Target: helix-turn-helix DNA binding domain protein from unclassified Caudoviricetes

Target sequence: MRAHTQTRRELNAAQRQVRVGVLAASGLTVGAIARELEVPAETVLDDLEAMEMIPPRPSGRPTAACGTPSAYYRHRRNGDEACQPCKAAVSQHQTEMRQRRAQRAEGIAS

Starting binder: SEKLLKKLKKKLRKATKEYEKLVKKGDPKSEAKIERLAMIIRFLKWGIKNVRNFPPDALEDLAEAIRALP

All structures and binding effects described here were computed, not measured.

## Variant 1

p.Met39Val+p.Ala58Met+p.Leu69His was predicted to diminish binding sharply and was not kept. The shorter Val39, in binder helix 2, retained target Ala24 but lost Ala25 and Met53. Met58 reached the same partners as alanine, while His69 traded target Val22 for hydrogen bonds to Ser26 and the Ala25 backbone. The binder shifted, breaking its Phe43 contact with target Val18 and its Asp61 hydrogen bond to target Gln15.

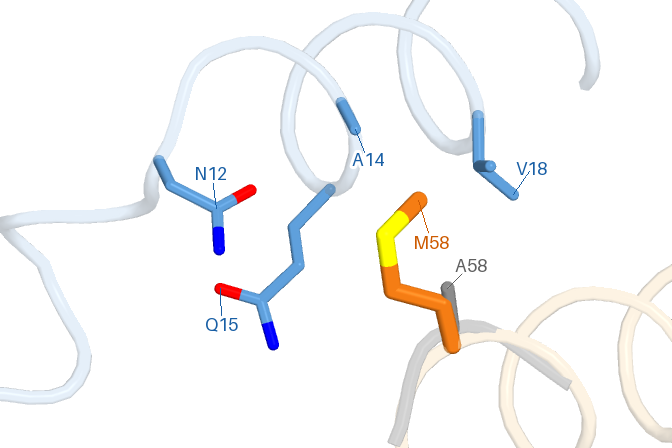
p.Ala58Met near target Ala14 and Gln15, with the old side chain gray, the new one orange and target residues blue. Dashes in these pictures mark polar contacts in a single prediction; the text follows the consensus of the predictions, so the two can differ.

## Variant 2

The lone swap p.Phe43Ile was computed to be highly unfavorable. In helix 2, the phenylalanine had covered a nonpolar target patch of Val18, Gly21, Val22, Met51 and Met53. With isoleucine, the binder could not be placed reliably, suggesting that a short, branched side chain could not replace the broad ring.

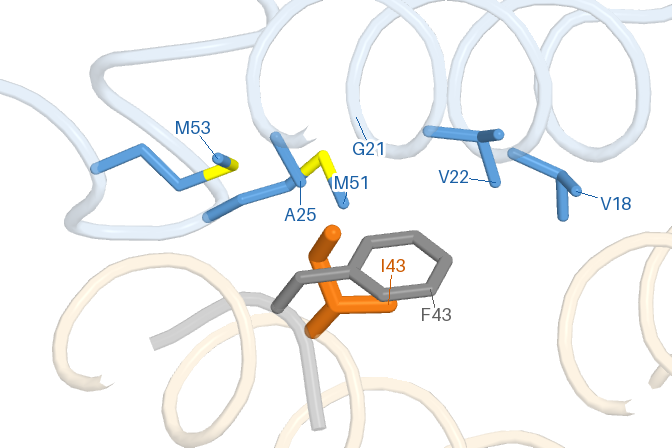
p.Phe43Ile beside target Val18, Gly21, Val22, Met51 and Met53.

## Variant 3

p.Ala58Met+p.Ala65Val+p.Leu69Pro was expected to reduce affinity. In helix 3, Met58 added target Val18 and Val65 stayed against target Val22, but Pro69 made no lasting contact. As the binder moved, the hydrogen bond to target Gln15 passed from its Asp61 to its Asp57. No swap could be blamed individually.

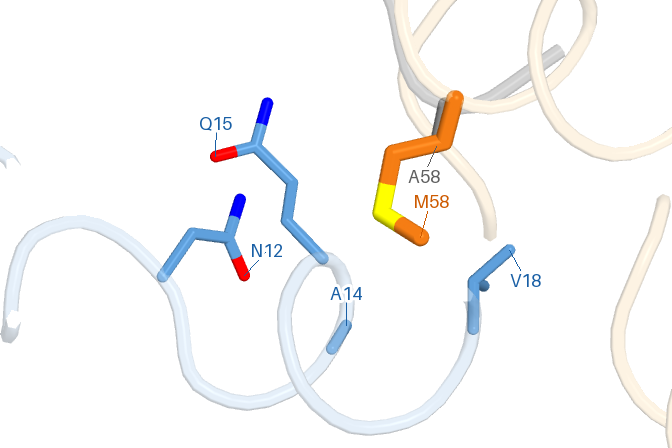
p.Ala58Met near target Ala14, Gln15 and Val18.

## Variant 4

p.Phe43Leu was predicted to be harmful. Leucine still met target Gly21, Val22 and Met53 but missed Val18 and Met51, and the repositioned binder lost its Leu69 contact with target Val22. Hydrophobicity alone apparently was not enough without the ring's reach.

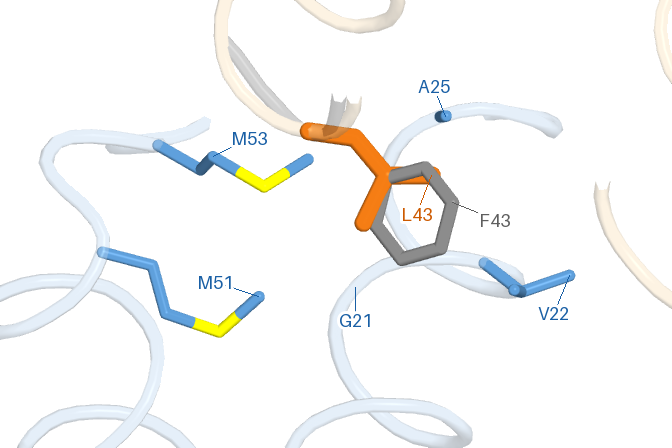
p.Phe43Leu beside target Gly21, Val22, Met51 and Met53.

## Variant 5

For p.Phe54Tyr+p.Pro55Val+p.Ala65Ile, the computed effect was strongly unfavorable. In the loop before helix 3, Tyr54 kept target Val18, added Ala14 and hydrogen-bonded to Gln17, while Val55 gave up proline's contact with Ala14. Ile65 remained on target Val22. The binder resettled, with its Trp46, Asp57 and Ala58 each losing a partner, which may have outweighed the new bond.

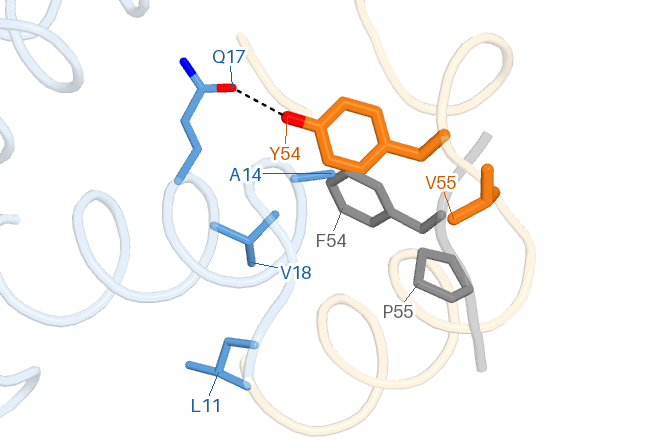
p.Phe54Tyr and p.Pro55Val near target Ala14, Gln17 and Val18.

## Variant 6

p.Phe43Val+p.Ala58Leu+p.Leu69Met was expected to reduce affinity greatly. No dependable arrangement of the complex emerged, so new contacts could not be read. Valine at binder position 43 was a plausible cause, given the similar result with isoleucine, but was not tested alone.

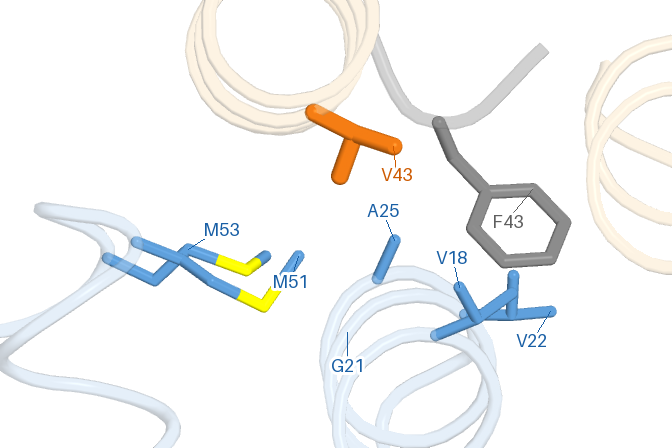
p.Phe43Val beside target Val18, Gly21, Val22, Met51 and Met53.

## Variant 7

Binding was predicted to diminish with p.Ala58Tyr. Tyrosine kept alanine's partners, target Ala14 and Gln15, and added a hydrogen bond to Asn12. However, the binder moved, separating its Asp57 from target Gln15 and its Asp61 from target Val18. The bulky ring may have kept helix 3 from seating closely.

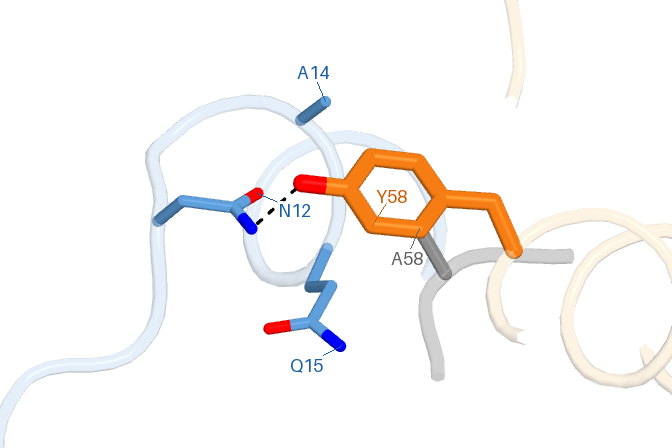
p.Ala58Tyr near target Asn12, Ala14 and Gln15.

## Variant 8

p.Phe43Met was computed to be unfavorable. Methionine reached most of the ring's patch but missed target Met51, and binder Asp61 lost touch with target Val18. A flexible chain seemed to fill this site less well than a flat aromatic ring.

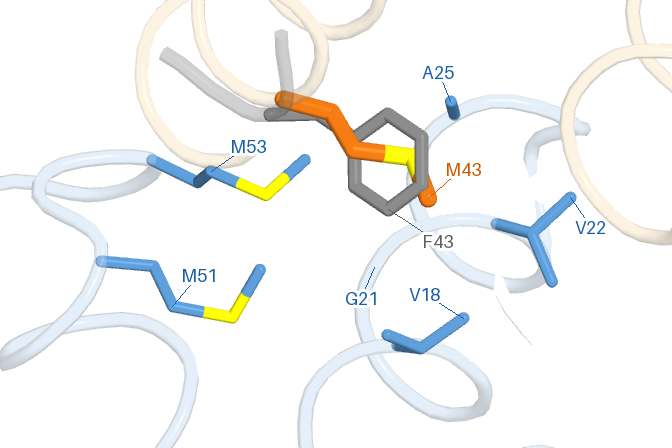
p.Phe43Met beside target Val18, Gly21, Val22, Met51 and Met53.

## Variant 9

p.Arg36Met was predicted to boost binding, and this variant became the best design so far. Both side chains, in helix 2, only grazed target Ala25 and Ser26. The binder shifted and brought its Ile40 against target Ala25, but that contact had also appeared in losing variants. Removing a charge beside a small nonpolar residue may have helped, though the contacts did not explain the gain.

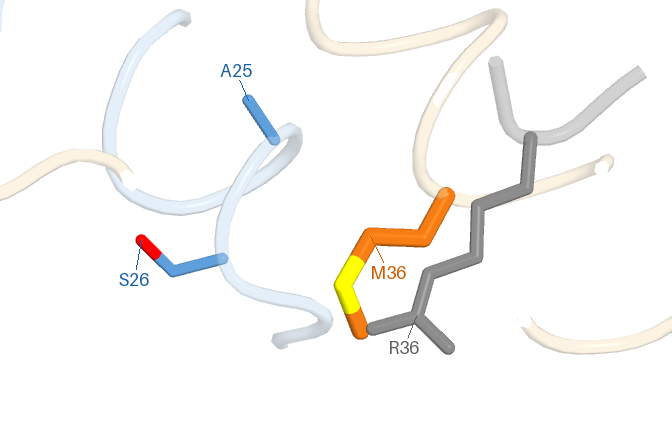
p.Arg36Met near target Ala25 and Ser26.

## Variant 10

On the new Met36 background, p.Arg42Leu was expected to reduce affinity. Leucine touched target Met53 just as arginine had, but the binder moved and its Ile40 left target Ala25. Arginine's long chain may have suited this spot in helix 2 better, although the local contacts showed no difference.

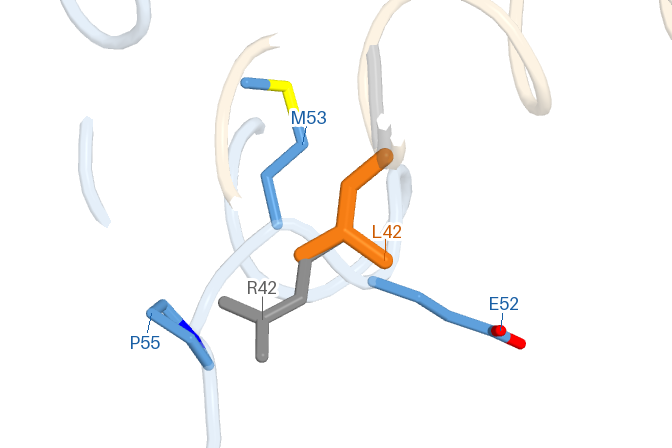
p.Arg42Leu near target Glu52 and Met53.

## Variant 11

p.Ile40Trp+p.Phe43Leu+p.Pro55Leu was predicted to be very harmful. Trp40 found only target Ala25, as isoleucine had, and Leu55 reached target Leu11 where proline had brushed Asn12 and Ala14. Leu43 again missed target Val18 and Met51, and binder Asp61 also lost Val18. Losing the Phe43 ring probably contributed, since that swap had been unfavorable alone.

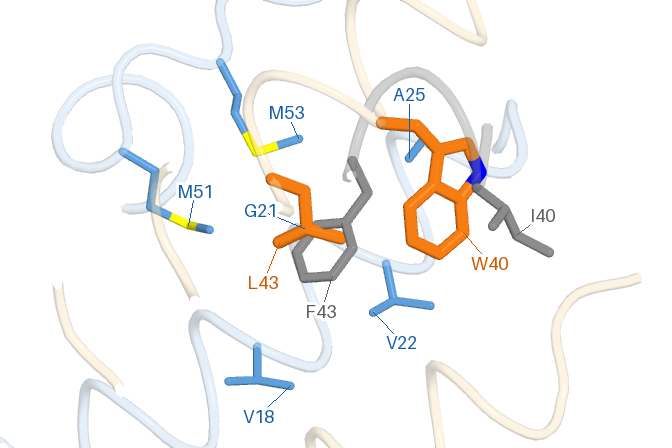
p.Phe43Leu and p.Ile40Trp near target Val18, Val22, Ala25, Met51 and Met53.

## Variant 12

p.Ile40Leu+p.Phe54Trp+p.Leu62Ile was computed to be unfavorable relative to the best design so far. Leu40 and Trp54 preserved their predecessors' contacts, and Ile62 extended from target Val18 to Ala14 and Gln15. The binder shifted, bringing its Met36 against target Ser26 but costing Asp57, Ala58 and Asp61 contacts along helix 3. Even these conservative swaps apparently disturbed the fit when combined.

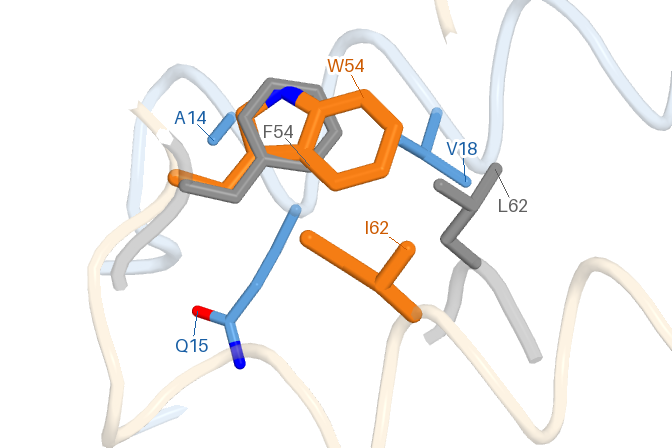
p.Leu62Ile and p.Phe54Trp near target Ala14, Gln15 and Val18.

## Variant 13

A large drop in affinity was expected from p.Phe54His. Phenylalanine in this loop had rested against target Ala14 and Val18, whereas histidine reached only Ala14. Its smaller, more polar ring was probably a poor cover for the hydrophobic valine.

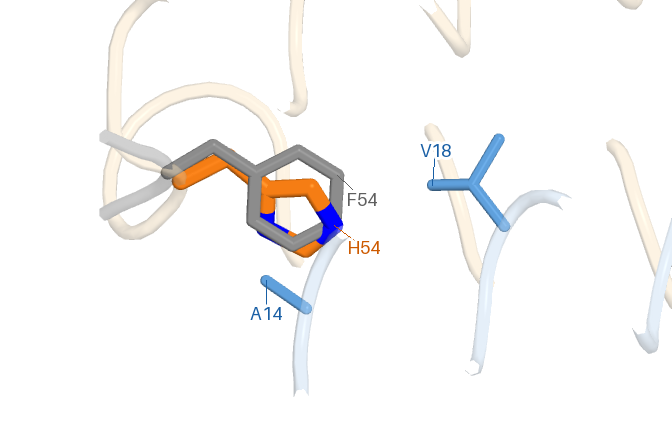
p.Phe54His beside target Ala14 and Val18.

## Variant 14

p.Met36Ile+p.Trp46Glu+p.Asp61Trp was predicted to diminish binding severely. The binder's placement became uncertain. Its Met36 had been peripheral, but Trp46 had covered target Gln17, Val18 and Met51, and Asp61 had formed a hydrogen bond to target Gln15 and a salt bridge with Arg19. Putting charge on a largely nonpolar surface and removing an ion pair were both plausible causes.

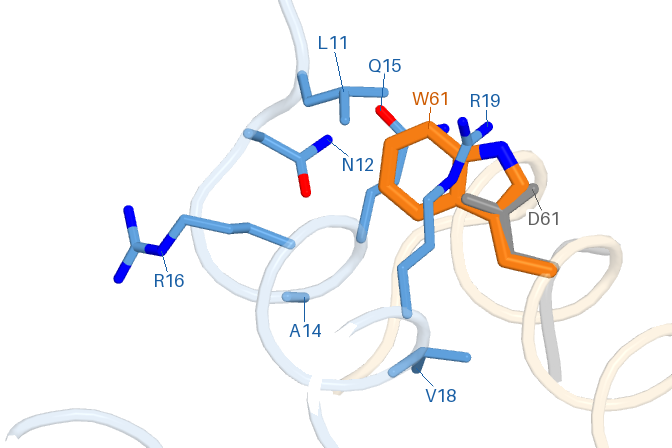
p.Asp61Trp laid onto the earlier design's pose, near target Gln15, Val18 and Arg19.

## Variant 15

p.Lys6Arg+p.Phe43Tyr+p.Lys49Arg was expected to enhance affinity, and all three swaps were carried forward. Tyr43 kept every phenylalanine contact and added a hydrogen bond to the backbone of target Val18. In helix 2, Arg49 hydrogen-bonded to the backbone of target Met51, where lysine had only skimmed Glu52. Position 6, in helix 1, had no persistent target contact either way. The new bonds offered a likely explanation, but no swap was isolated.

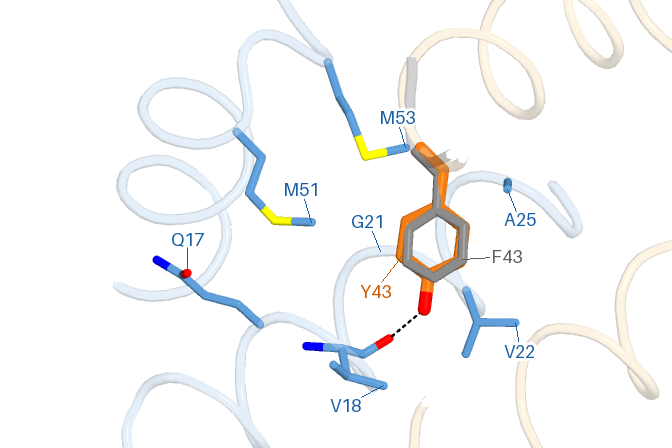
p.Phe43Tyr beside target Val18, Gly21, Val22, Met51 and Met53.

## Variant 16

Against the updated best design so far, p.Met39His+p.Asp61Gln+p.Ala65Glu was computed to be highly unfavorable. His39 kept target Met53 and exchanged Ala24 for Ala25. Neutral Gln61 hydrogen-bonded to the target Gln15 backbone but could not form the salt bridge with Arg19. Glu65 put a charge against target Val18 and Val22, and binder Phe54 lost Val18. The missing ion pair and the added polarity on nonpolar surface may both have mattered.

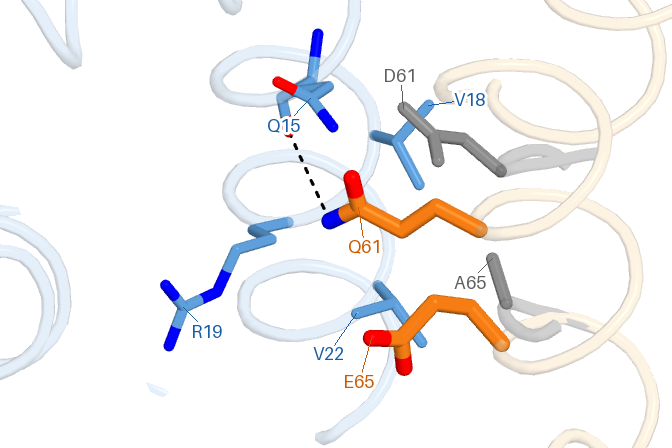
p.Asp61Gln and p.Ala65Glu near target Gln15, Val18, Arg19 and Val22.

## Variant 17

p.Lys33Arg was predicted to be harmless, leaving binding about the same, and was not adopted. Neither side chain at this helix 2 position engaged the target consistently, and the positive charge was preserved.

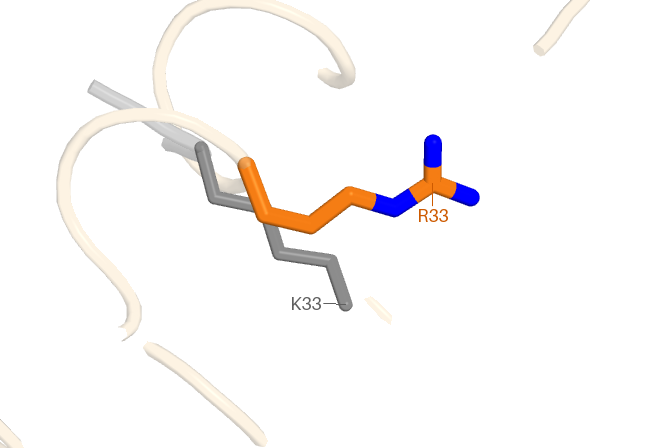
p.Lys33Arg, with no target residue close enough to be drawn.

## Final design

Variant 15 was the overall best, carrying p.Lys6Arg+p.Arg36Met+p.Phe43Tyr+p.Lys49Arg relative to the start. Its interface was modelled with confidence, and it was predicted to bind far better than the starting binder.

Final sequence: SEKLLRKLKKKLRKATKEYEKLVKKGDPKSEAKIEMLAMIIRYLKWGIRNVRNFPPDALEDLAEAIRALP

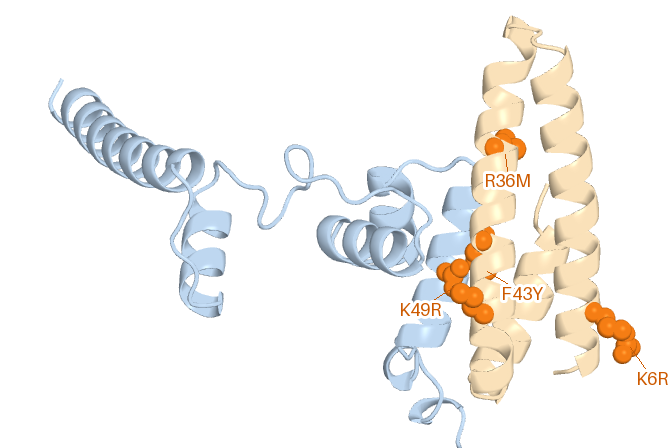
The final complex, with the target pale blue, the binder pale orange and side chains that differ from the start as orange spheres.

## What the target favored

The predictions favored aromatic cover for the nonpolar surface around target Val18, Gly21, Val22, Met51 and Met53. Binder position 43 needed phenylalanine or tyrosine, with isoleucine, leucine and methionine each faring worse. Phe54 was much preferred to histidine, and Trp46 completed the cover, though it was never changed alone. Binder Met39, Ile40, Arg42, Leu62, Ala65 and Leu69 supplied the surrounding contacts, and methionine outperformed arginine at peripheral position 36.

The best design's polar anchors were Asp61, paired with target Gln15 and Arg19, and Tyr43 and Arg49, bonded to the target backbone. The predictions argued against losing the ring at 43, adding bulk at Ala58 and placing polar or charged groups over target Val18 and Val22 in place of nonpolar ones. New hydrogen bonds did not rescue variants that gave up existing contacts.